Client: The target is a DUF3343 domain-containing protein from Eubacteriales. All structures and binding outcomes discussed here were computed by a prediction model; none was measured.

Target sequence: MEYIITFESTSQAVQTERLLTDKGFKVRVMPLPSQINVGCGGCFRLEEQDLEGALRVLSDHQIGGIQVFQKTIVNKRTNYRLYPVNTQEEIEKDEE

Starting nanobody, the first incumbent: EVQLVESGGGLVQAGGSLRLSCVASGITIEDSDLAWYRQPPGNERDWVATIGGDNTLYADSVKGRFTVSRDNAKNTLYLQMNSLEPEDTATYYCWDYDSDIWGQGTLVTVSS

Predicted complex (target, then binder):
């Protein structure tokens, strides 16, 4: 299961890449998928086993303004669903 | 086996232009997520640009000056560098997302 972490700016994404790679995560700045219409700048692609640890590092370093999306397959098409996280406010794509 | 080979580096005057090439084997450039990084002398490797699908993202320091493109027929990724500055001096690396393979790099030196 793949997840996308989005950022408000490429500068934030680059700084976060350095932080996470220093902690042993394999993340690199990537363009947002075209299906995600929120924000501009970079994203990280993460596997499910890395998500909780990565989010903990972001929370510990008070990195805010991020959103997390879950990559899903709906009717044989790739879709991205906003994934709720426990640590801080996100840029909302869908209100609850 | 995935292999990436960069070329096109060299000495260029500030304000000049240079085009770098990254020739791929073992992957298809058209279907790949690829990036350029650079390592200035004595410094860490810095992200420059990434192309994924039809979308491309650039570091702020190079936006408007550098352009990434693909030549699918030659299985080659390009980095067109314009308005070069001494701060662009670095070894430039091509990187493939899926394989996590780096090329050996090509040195660009920008003199004033």
């Amino acid at each position: 299961m793949e997840y996308i972490i989005t950022f408000e700016s490429t500068s934030q994404a680059v700084q976060t890449e350095r932080l996470l790679t220093d902690k042993g995560f394999k993340v690199r700045v990537m363009p947002l998928p075209s299906q995600i219409n929120v924000g501009c700048g970079g994203c990280f692609r993460l596997e499910e086993q890395d998500l909780e640890g990565a989010l903990r590092v972001l929370s510990d370093h008070q990195i805010g303004g991020i959103q997390v999306f879950q990559k899903t397959i709906v009717n044989k098409r790739t879709n991205y669903r906003l994934y709720p996280v426990n640590t801080q406010e996100e840029i909302e794509k869908d209100e609850e | 086996e995935v292999q990436l080979v960069e070329s096109g580096g060299g000495l260029v005057q500030a304000g000049g232009s240079l085009r770098l090439s990254c020739v791929a084997s073992g992957i298809t450039i058209e279907d790949s997520d690829l990036a350029w990084y650079r390592q200035p002398p004595g410094n860490e490797r810095d992200w420059v640009a990434t192309i994924g699908g039809d979308n491309t993202l650039y570091a702020d320091s190079v936006k408007g000056r550098f352009t990434v493109s693909r030549d699918n027929a030659k299985n080659t990724l390009y980095l067109q560098m314009n308005s070069l500055e001494p701060e662009d001096t670095a070894t430039y690396y091509c990187w493939d997302y899926d394989s996590d393979i780096w090329g050996q790099g090509t040195l660009v030196t920008v003199s004033s």

Counting residues straight along each chain, the first step makes two substitutions in the binder, T50→W and Y97→R. Would this variant bind the target better or worse than the incumbent?

Consultant: Far worse, by prediction, so the incumbent stays. T50, in CDR2, hydrogen-bonds through its side chain to the backbone of the target's V29 and rests against the target's M30 and P31. Y97, in CDR3, lies against the target's M30 and R45. With W50 and R97, neither position has a contact the model is sure of. R97 would bring positive charge towards the target's R45, which may hurt, but the pair cannot be separated.

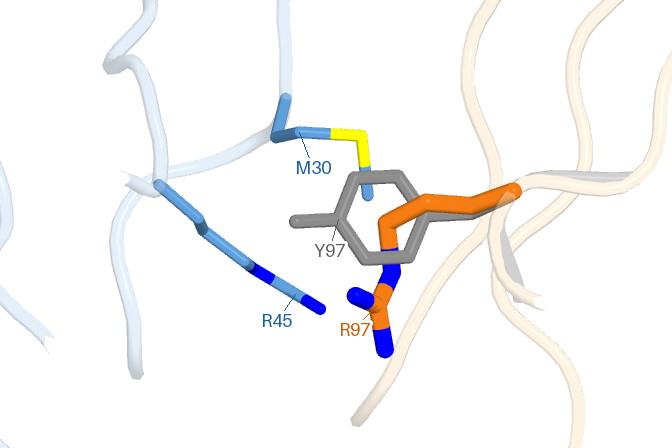
Close-up of Y97→R laid onto the earlier design's pose, with the old side chain gray, the new one orange, and the target's M30 and R45 blue. The close-ups each come from a single predicted structure, whose polar contacts are dashed; the text follows the consensus of the predictions, so the two can differ.

Client: Next, Y97→G alone on the same incumbent. How would it change the binder's engagement with the target?

Consultant: It is predicted to weaken engagement greatly, and the substitution is dropped. Y97 covers the target's M30 and R45; G97 has no reliably modelled contact. Glycine has no side chain to replace the tyrosine ring, which probably accounts for much of the loss.

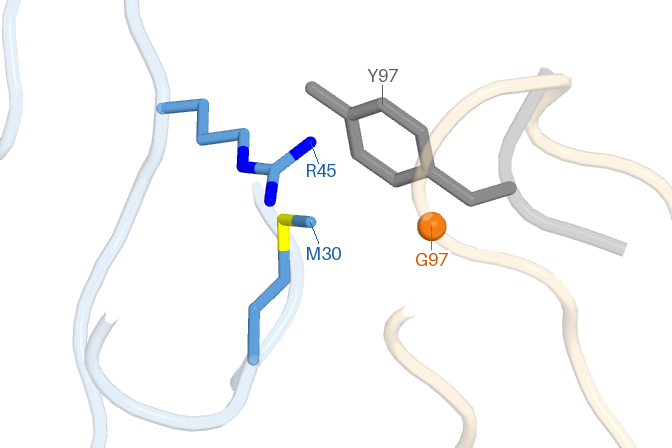
Close-up of Y97→G, with the target's M30 and R45.

Client: The following step is G52→S, in CDR2. Does the variant show enhanced affinity over the incumbent?

Consultant: Yes, enhanced affinity is predicted, and S52 is carried forward. G52 only grazes the target's P31. S52 packs against that proline and also hydrogen-bonds to the target's R45. Elsewhere, the binder's L57 gives up its contact with the target's G41. The likely gain is a small polar group that can pair with the arginine.

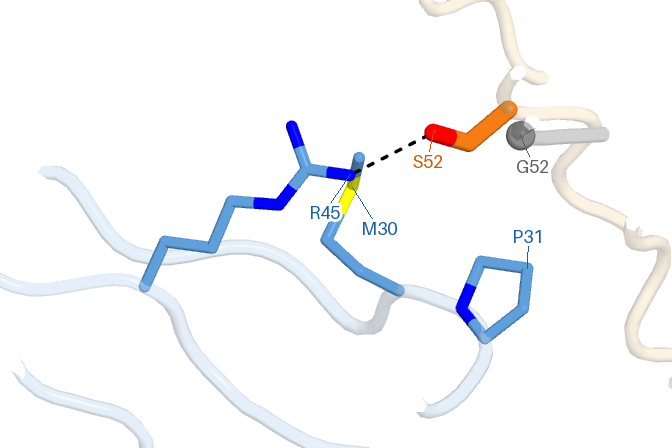
Close-up of G52→S, with the target's M30, P31 and R45.

Client: With S52 in the incumbent, the next substitution is D100→E, in CDR3. Would it bind better or worse?

Consultant: Far worse, according to the model, so D100 remains. D100 sits against the target's K26, and E100 makes no steady contact with the target. Other contacts shift both ways: the binder's Y97 reaches the target's R28 and its D98 forms a salt bridge with R45, while S52 loses its hydrogen bond to R45. The charge is unchanged, so the extra length of glutamate may be what disturbs this loop, though the contacts alone don't explain so large a drop.

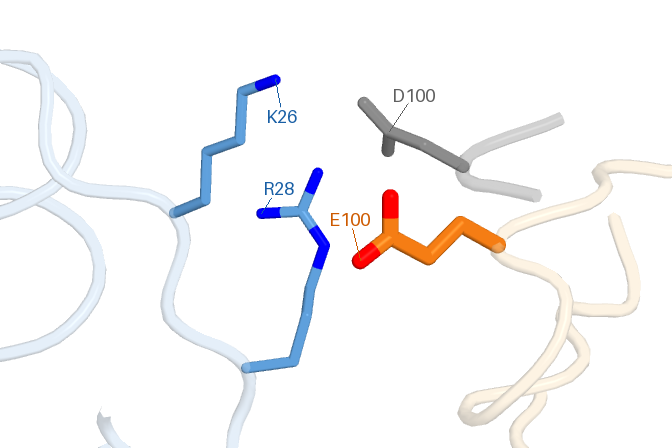
Close-up of D100→E, with the target's K26 and R28.

Client: Then N55→F, in CDR2. How does that change engagement with the target?

Consultant: The prediction is much weaker engagement, and N55 stays. N55 packs on the target's P31; F55 keeps that contact and adds the target's S34. On contacts alone this looks like a gain, so they don't explain the result. One possibility is that a large nonpolar ring suits this spot less well than a compact polar side chain.

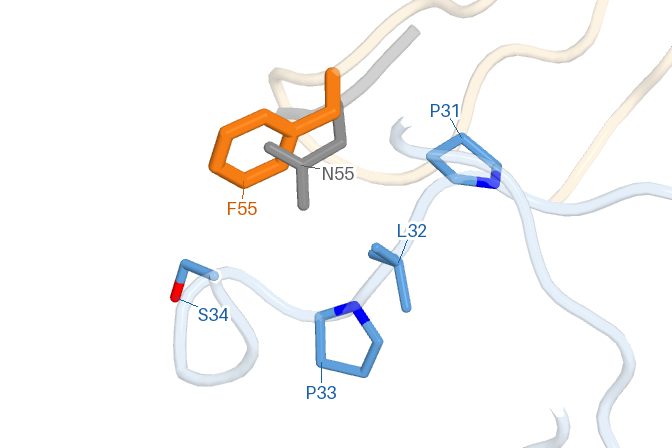
Close-up of N55→F, with the target's P31, L32, P33 and S34.

Client: Now L57→Y, also in CDR2. Is affinity enhanced over the incumbent?

Consultant: No, the computed affinity is far lower, and L57 is kept. L57 lies against the target's T10 and P31. Y57 has no contact there that the model places with confidence. Tyrosine is bulkier, and the space may not admit it.

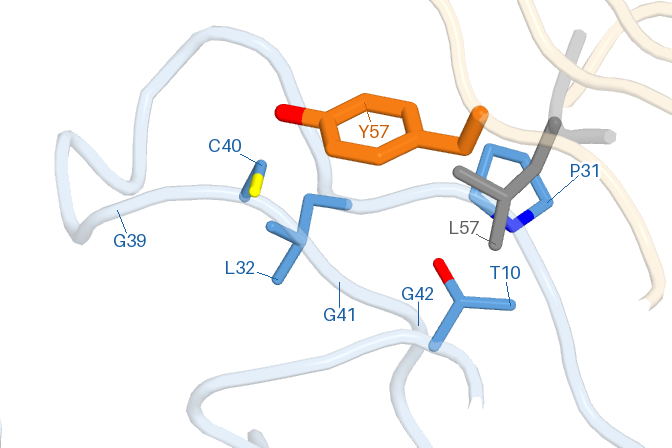
Close-up of L57→Y, with the target's T10, P31, L32, G39, C40, G41 and G42.

Client: The next step pairs T56→W in CDR2 with Y97→D in CDR3. Better or worse than the incumbent?

Consultant: Worse, the model predicts, though not among the heaviest losses; both substitutions are dropped. Position 56 only brushes the target's P31, before and after. Y97 packs on the target's M30, and D97 does too, adding a salt bridge with the target's R45. The binder's W95 also gains contact with M30. These contacts don't explain the decline, and the two changes cannot be told apart.

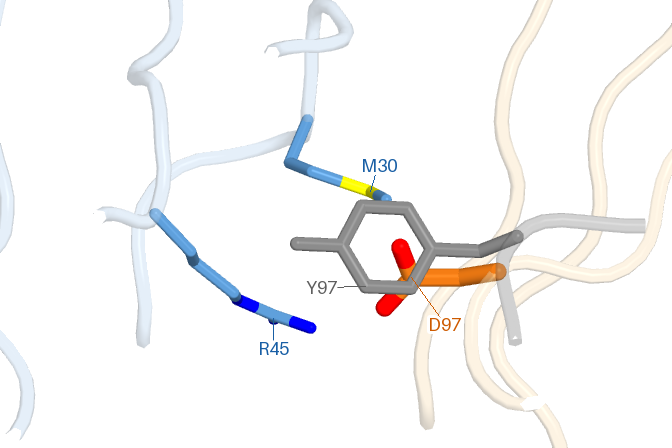
Close-up of Y97→D, with the target's M30 and R45.

Client: Back to position 57, this time L57→G. What happens to engagement?

Consultant: It is expected to weaken severely, so leucine stays. L57's packing on the target's T10 and P31 gives way to no dependable contact at G57. Losing the whole side chain is the simplest explanation.

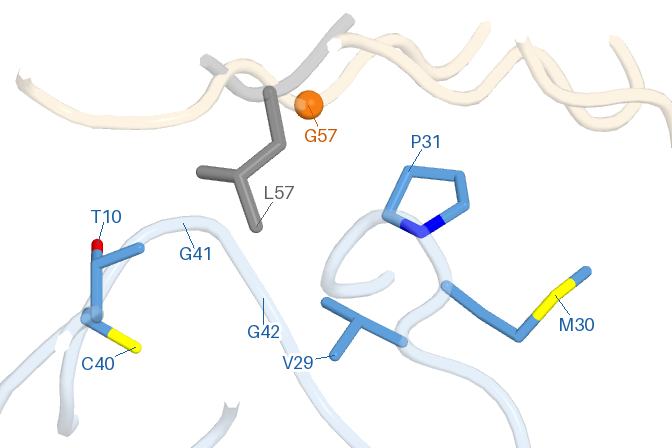
Close-up of L57→G, with the target's T10, V29, M30, P31, C40, G41 and G42.

Client: Next come T50→A and L57→T together. Does this variant show enhanced affinity?

Consultant: Yes, predicted affinity improves, and both substitutions join the incumbent. A50 gives up T50's hydrogen bond to the backbone of the target's V29 but still packs on M30 and P31. T57 keeps the contact with P31 and loses the one with T10. Around them, the binder's W47 gains a hydrogen bond to V29's backbone, while its D60 loses one to T10. W47 may be making up for the bond T50 gave away, but credit can't be divided between the two changes.

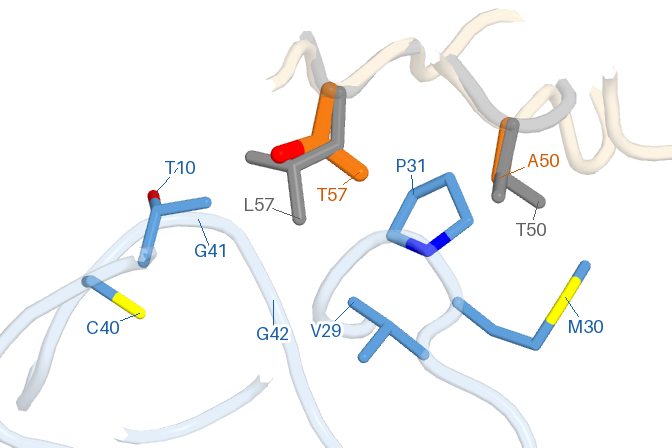
Close-up of L57→T and T50→A, with the target's T10, V29, M30, P31, C40, G41 and G42.

Client: On that incumbent, T57→V. Would it bind better or worse?

Consultant: Better, by prediction, so V57 is carried forward. T57 packs on the target's P31; V57 does the same and also touches G41. The binder's N55 gains a hydrogen bond to the backbone of the target's L32, while its Y37 loses one to R28. Valine is close to threonine in size but nonpolar, which probably suits a contact with proline.

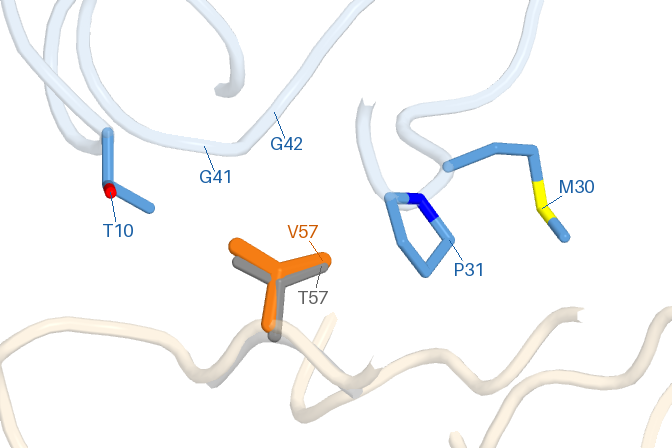
Close-up of T57→V, with the target's T10, M30, P31, G41 and G42.

Client: Now A50→R in CDR2. How would engagement change?

Consultant: The model has it weakening drastically, and A50 stays. The alanine packs on the target's M30 and P31; for R50 no contact is modelled with confidence. A long, charged side chain is probably a poor match for that largely nonpolar pair.

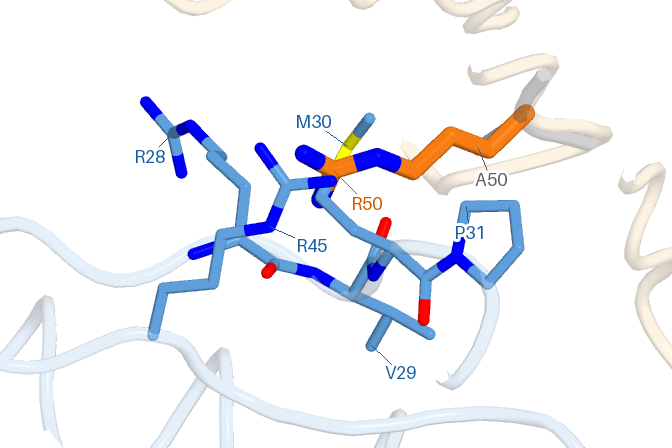
Close-up of A50→R laid onto the earlier design's pose, with the target's R28, V29, M30, P31 and R45.

Client: The next step combines T56→V and Y97→V. Is affinity enhanced?

Consultant: No, it is predicted to fall a long way, and neither change is kept. T56 has only a glancing contact with the target's P31, whereas Y97 packs on M30 and R45. Neither valine shows a reliable contact. The loss of the aromatic ring at 97 is the likelier cause, but this pair alone can't prove it.

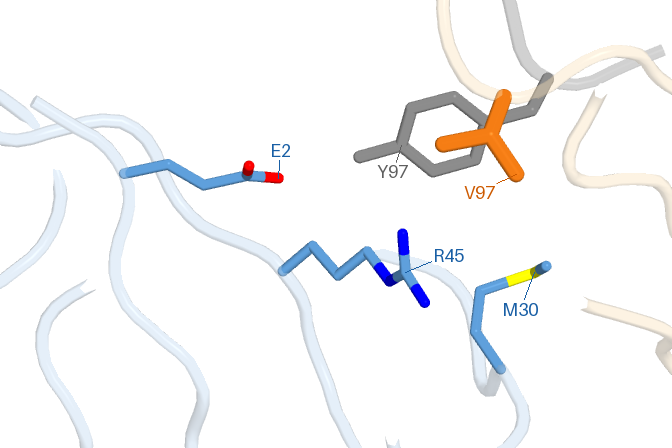
Close-up of Y97→V from the paired step, with the target's E2, M30 and R45.

Client: Then take Y97→V by itself. Better or worse than the incumbent?

Consultant: Far worse again in the prediction, so Y97 remains. V97 still packs on the target's M30 but no longer on R45. The binder's S52 also loses its hydrogen bond to R45, while Y37 gains one to the target's R28. So this substitution is enough for a large loss without any change at 56, probably because valine covers less surface than tyrosine.

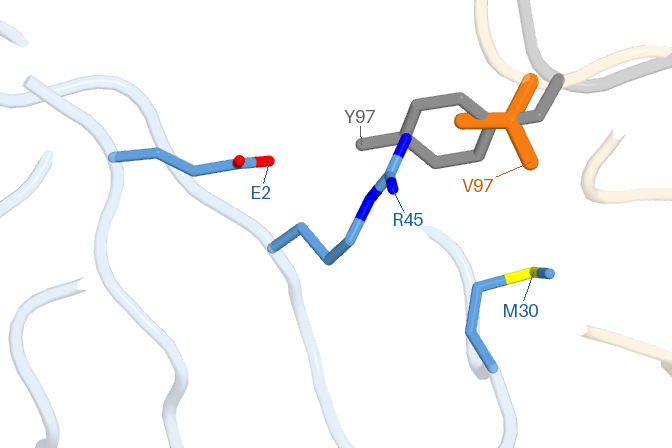
Close-up of Y97→V as a single substitution, with the target's E2, M30 and R45.

Client: And Y97→L, with its larger nonpolar side chain?

Consultant: Engagement is predicted to weaken, though less drastically than with valine; tyrosine stays. Y97 packs on the target's M30 and R45, while L97 merely skims R45. Y37 again gains a hydrogen bond to the target's R28. Leucine's bulk apparently doesn't replace an aromatic ring.

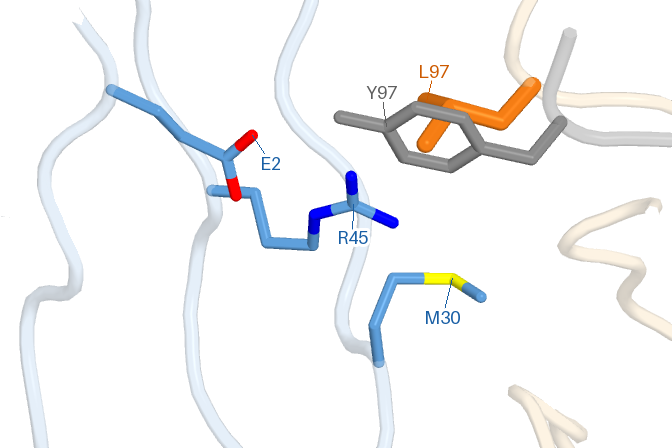
Close-up of Y97→L, with the target's E2, M30 and R45.

Client: Next, two CDR2 substitutions together, S52→N and N55→S. Does the variant show enhanced affinity?

Consultant: No, computed affinity is much diminished, and both are dropped. Each new residue still packs on the target's P31. However, N52 lacks S52's hydrogen bond to R45, and S55 lacks N55's hydrogen bonds to S34 and to the backbone of L32. Lost polar contacts are the likely reason, with the share of each substitution unknown.

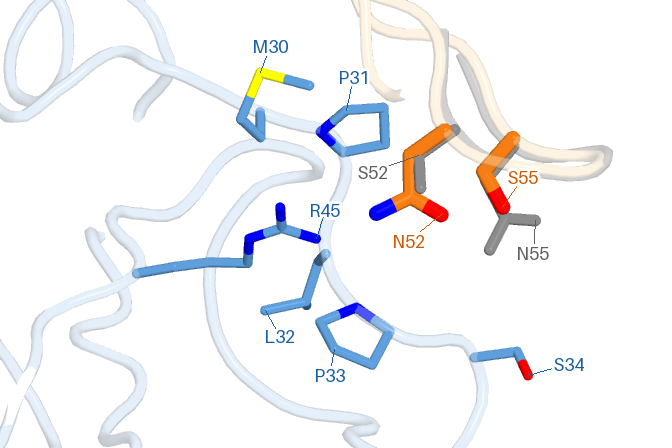
Close-up of N55→S and S52→N, with the target's M30, P31, L32, P33, S34 and R45.

Client: Position 50 once more, with A50→D. Would it bind better or worse?

Consultant: Far worse, the model predicts, and A50 is retained. Its packing on the target's M30 and P31 is replaced by no confident contact at D50. Aspartate is much shorter than arginine and oppositely charged, so charge itself seems unwelcome beside these residues.

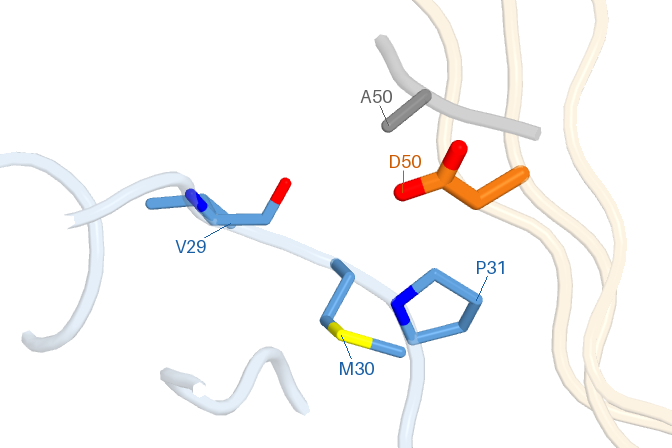
Close-up of A50→D, with the target's V29, M30 and P31.

Client: That was the last step. Which design stands as the overall best?

Consultant: The one carrying T50→A, G52→S and L57→V relative to the start. It is predicted to bind far better than the starting nanobody, and its interface is modelled with confidence.

Final sequence: EVQLVESGGGLVQAGGSLRLSCVASGITIEDSDLAWYRQPPGNERDWVAAISGDNTVYADSVKGRFTVSRDNAKNTLYLQMNSLEPEDTATYYCWDYDSDIWGQGTLVTVSS

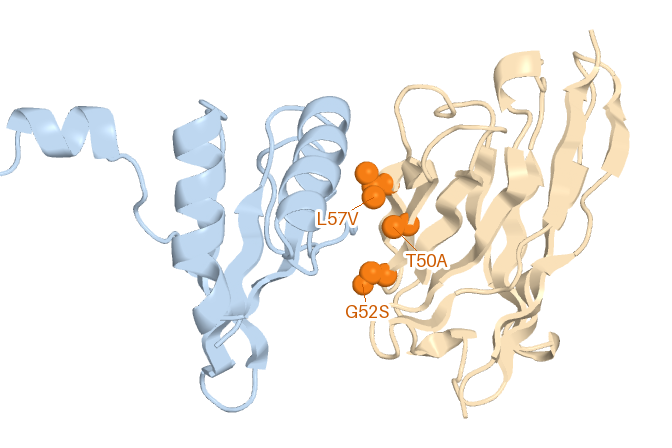
The whole final complex, with the target pale blue, the binder pale orange, and the side chains that differ from the start as orange spheres.

Client: So what does this target want from a binder?

Consultant: The predictions favor a close-fitting CDR2 over the target's M30–S34 loop. Position 50 should be small and uncharged: alanine serves, while arginine and aspartate each fail alone. At 52, serine beats glycine, pairing with R45; asparagine was tried only alongside a change at 55. Asparagine is favored at 55, where phenylalanine fails alone and serine was tested only in a pair. Position 57 wants a compact, branched nonpolar side chain: valine beats threonine, and both glycine and tyrosine fail in place of leucine.

In CDR3, keep tyrosine at 97, against M30 and R45. Glycine, valine and leucine each lose ground alone; arginine and aspartate appeared only in losing pairs. Keep aspartate at 100, since even glutamate costs a lot, for reasons the contacts leave unclear. Position 56 touches little and was never tested alone.

The final model also has acidic residues facing the target's arginines, D33 with R45, and E44 and D46 with R18, while W47 packs on T10, V14 and V29, and W95 on R28. None of these was varied, so preserving them is a sensible default, not a tested lesson. Above all, avoid charge at 50, bulk at 55 or 57, and the loss of the aromatic ring at 97.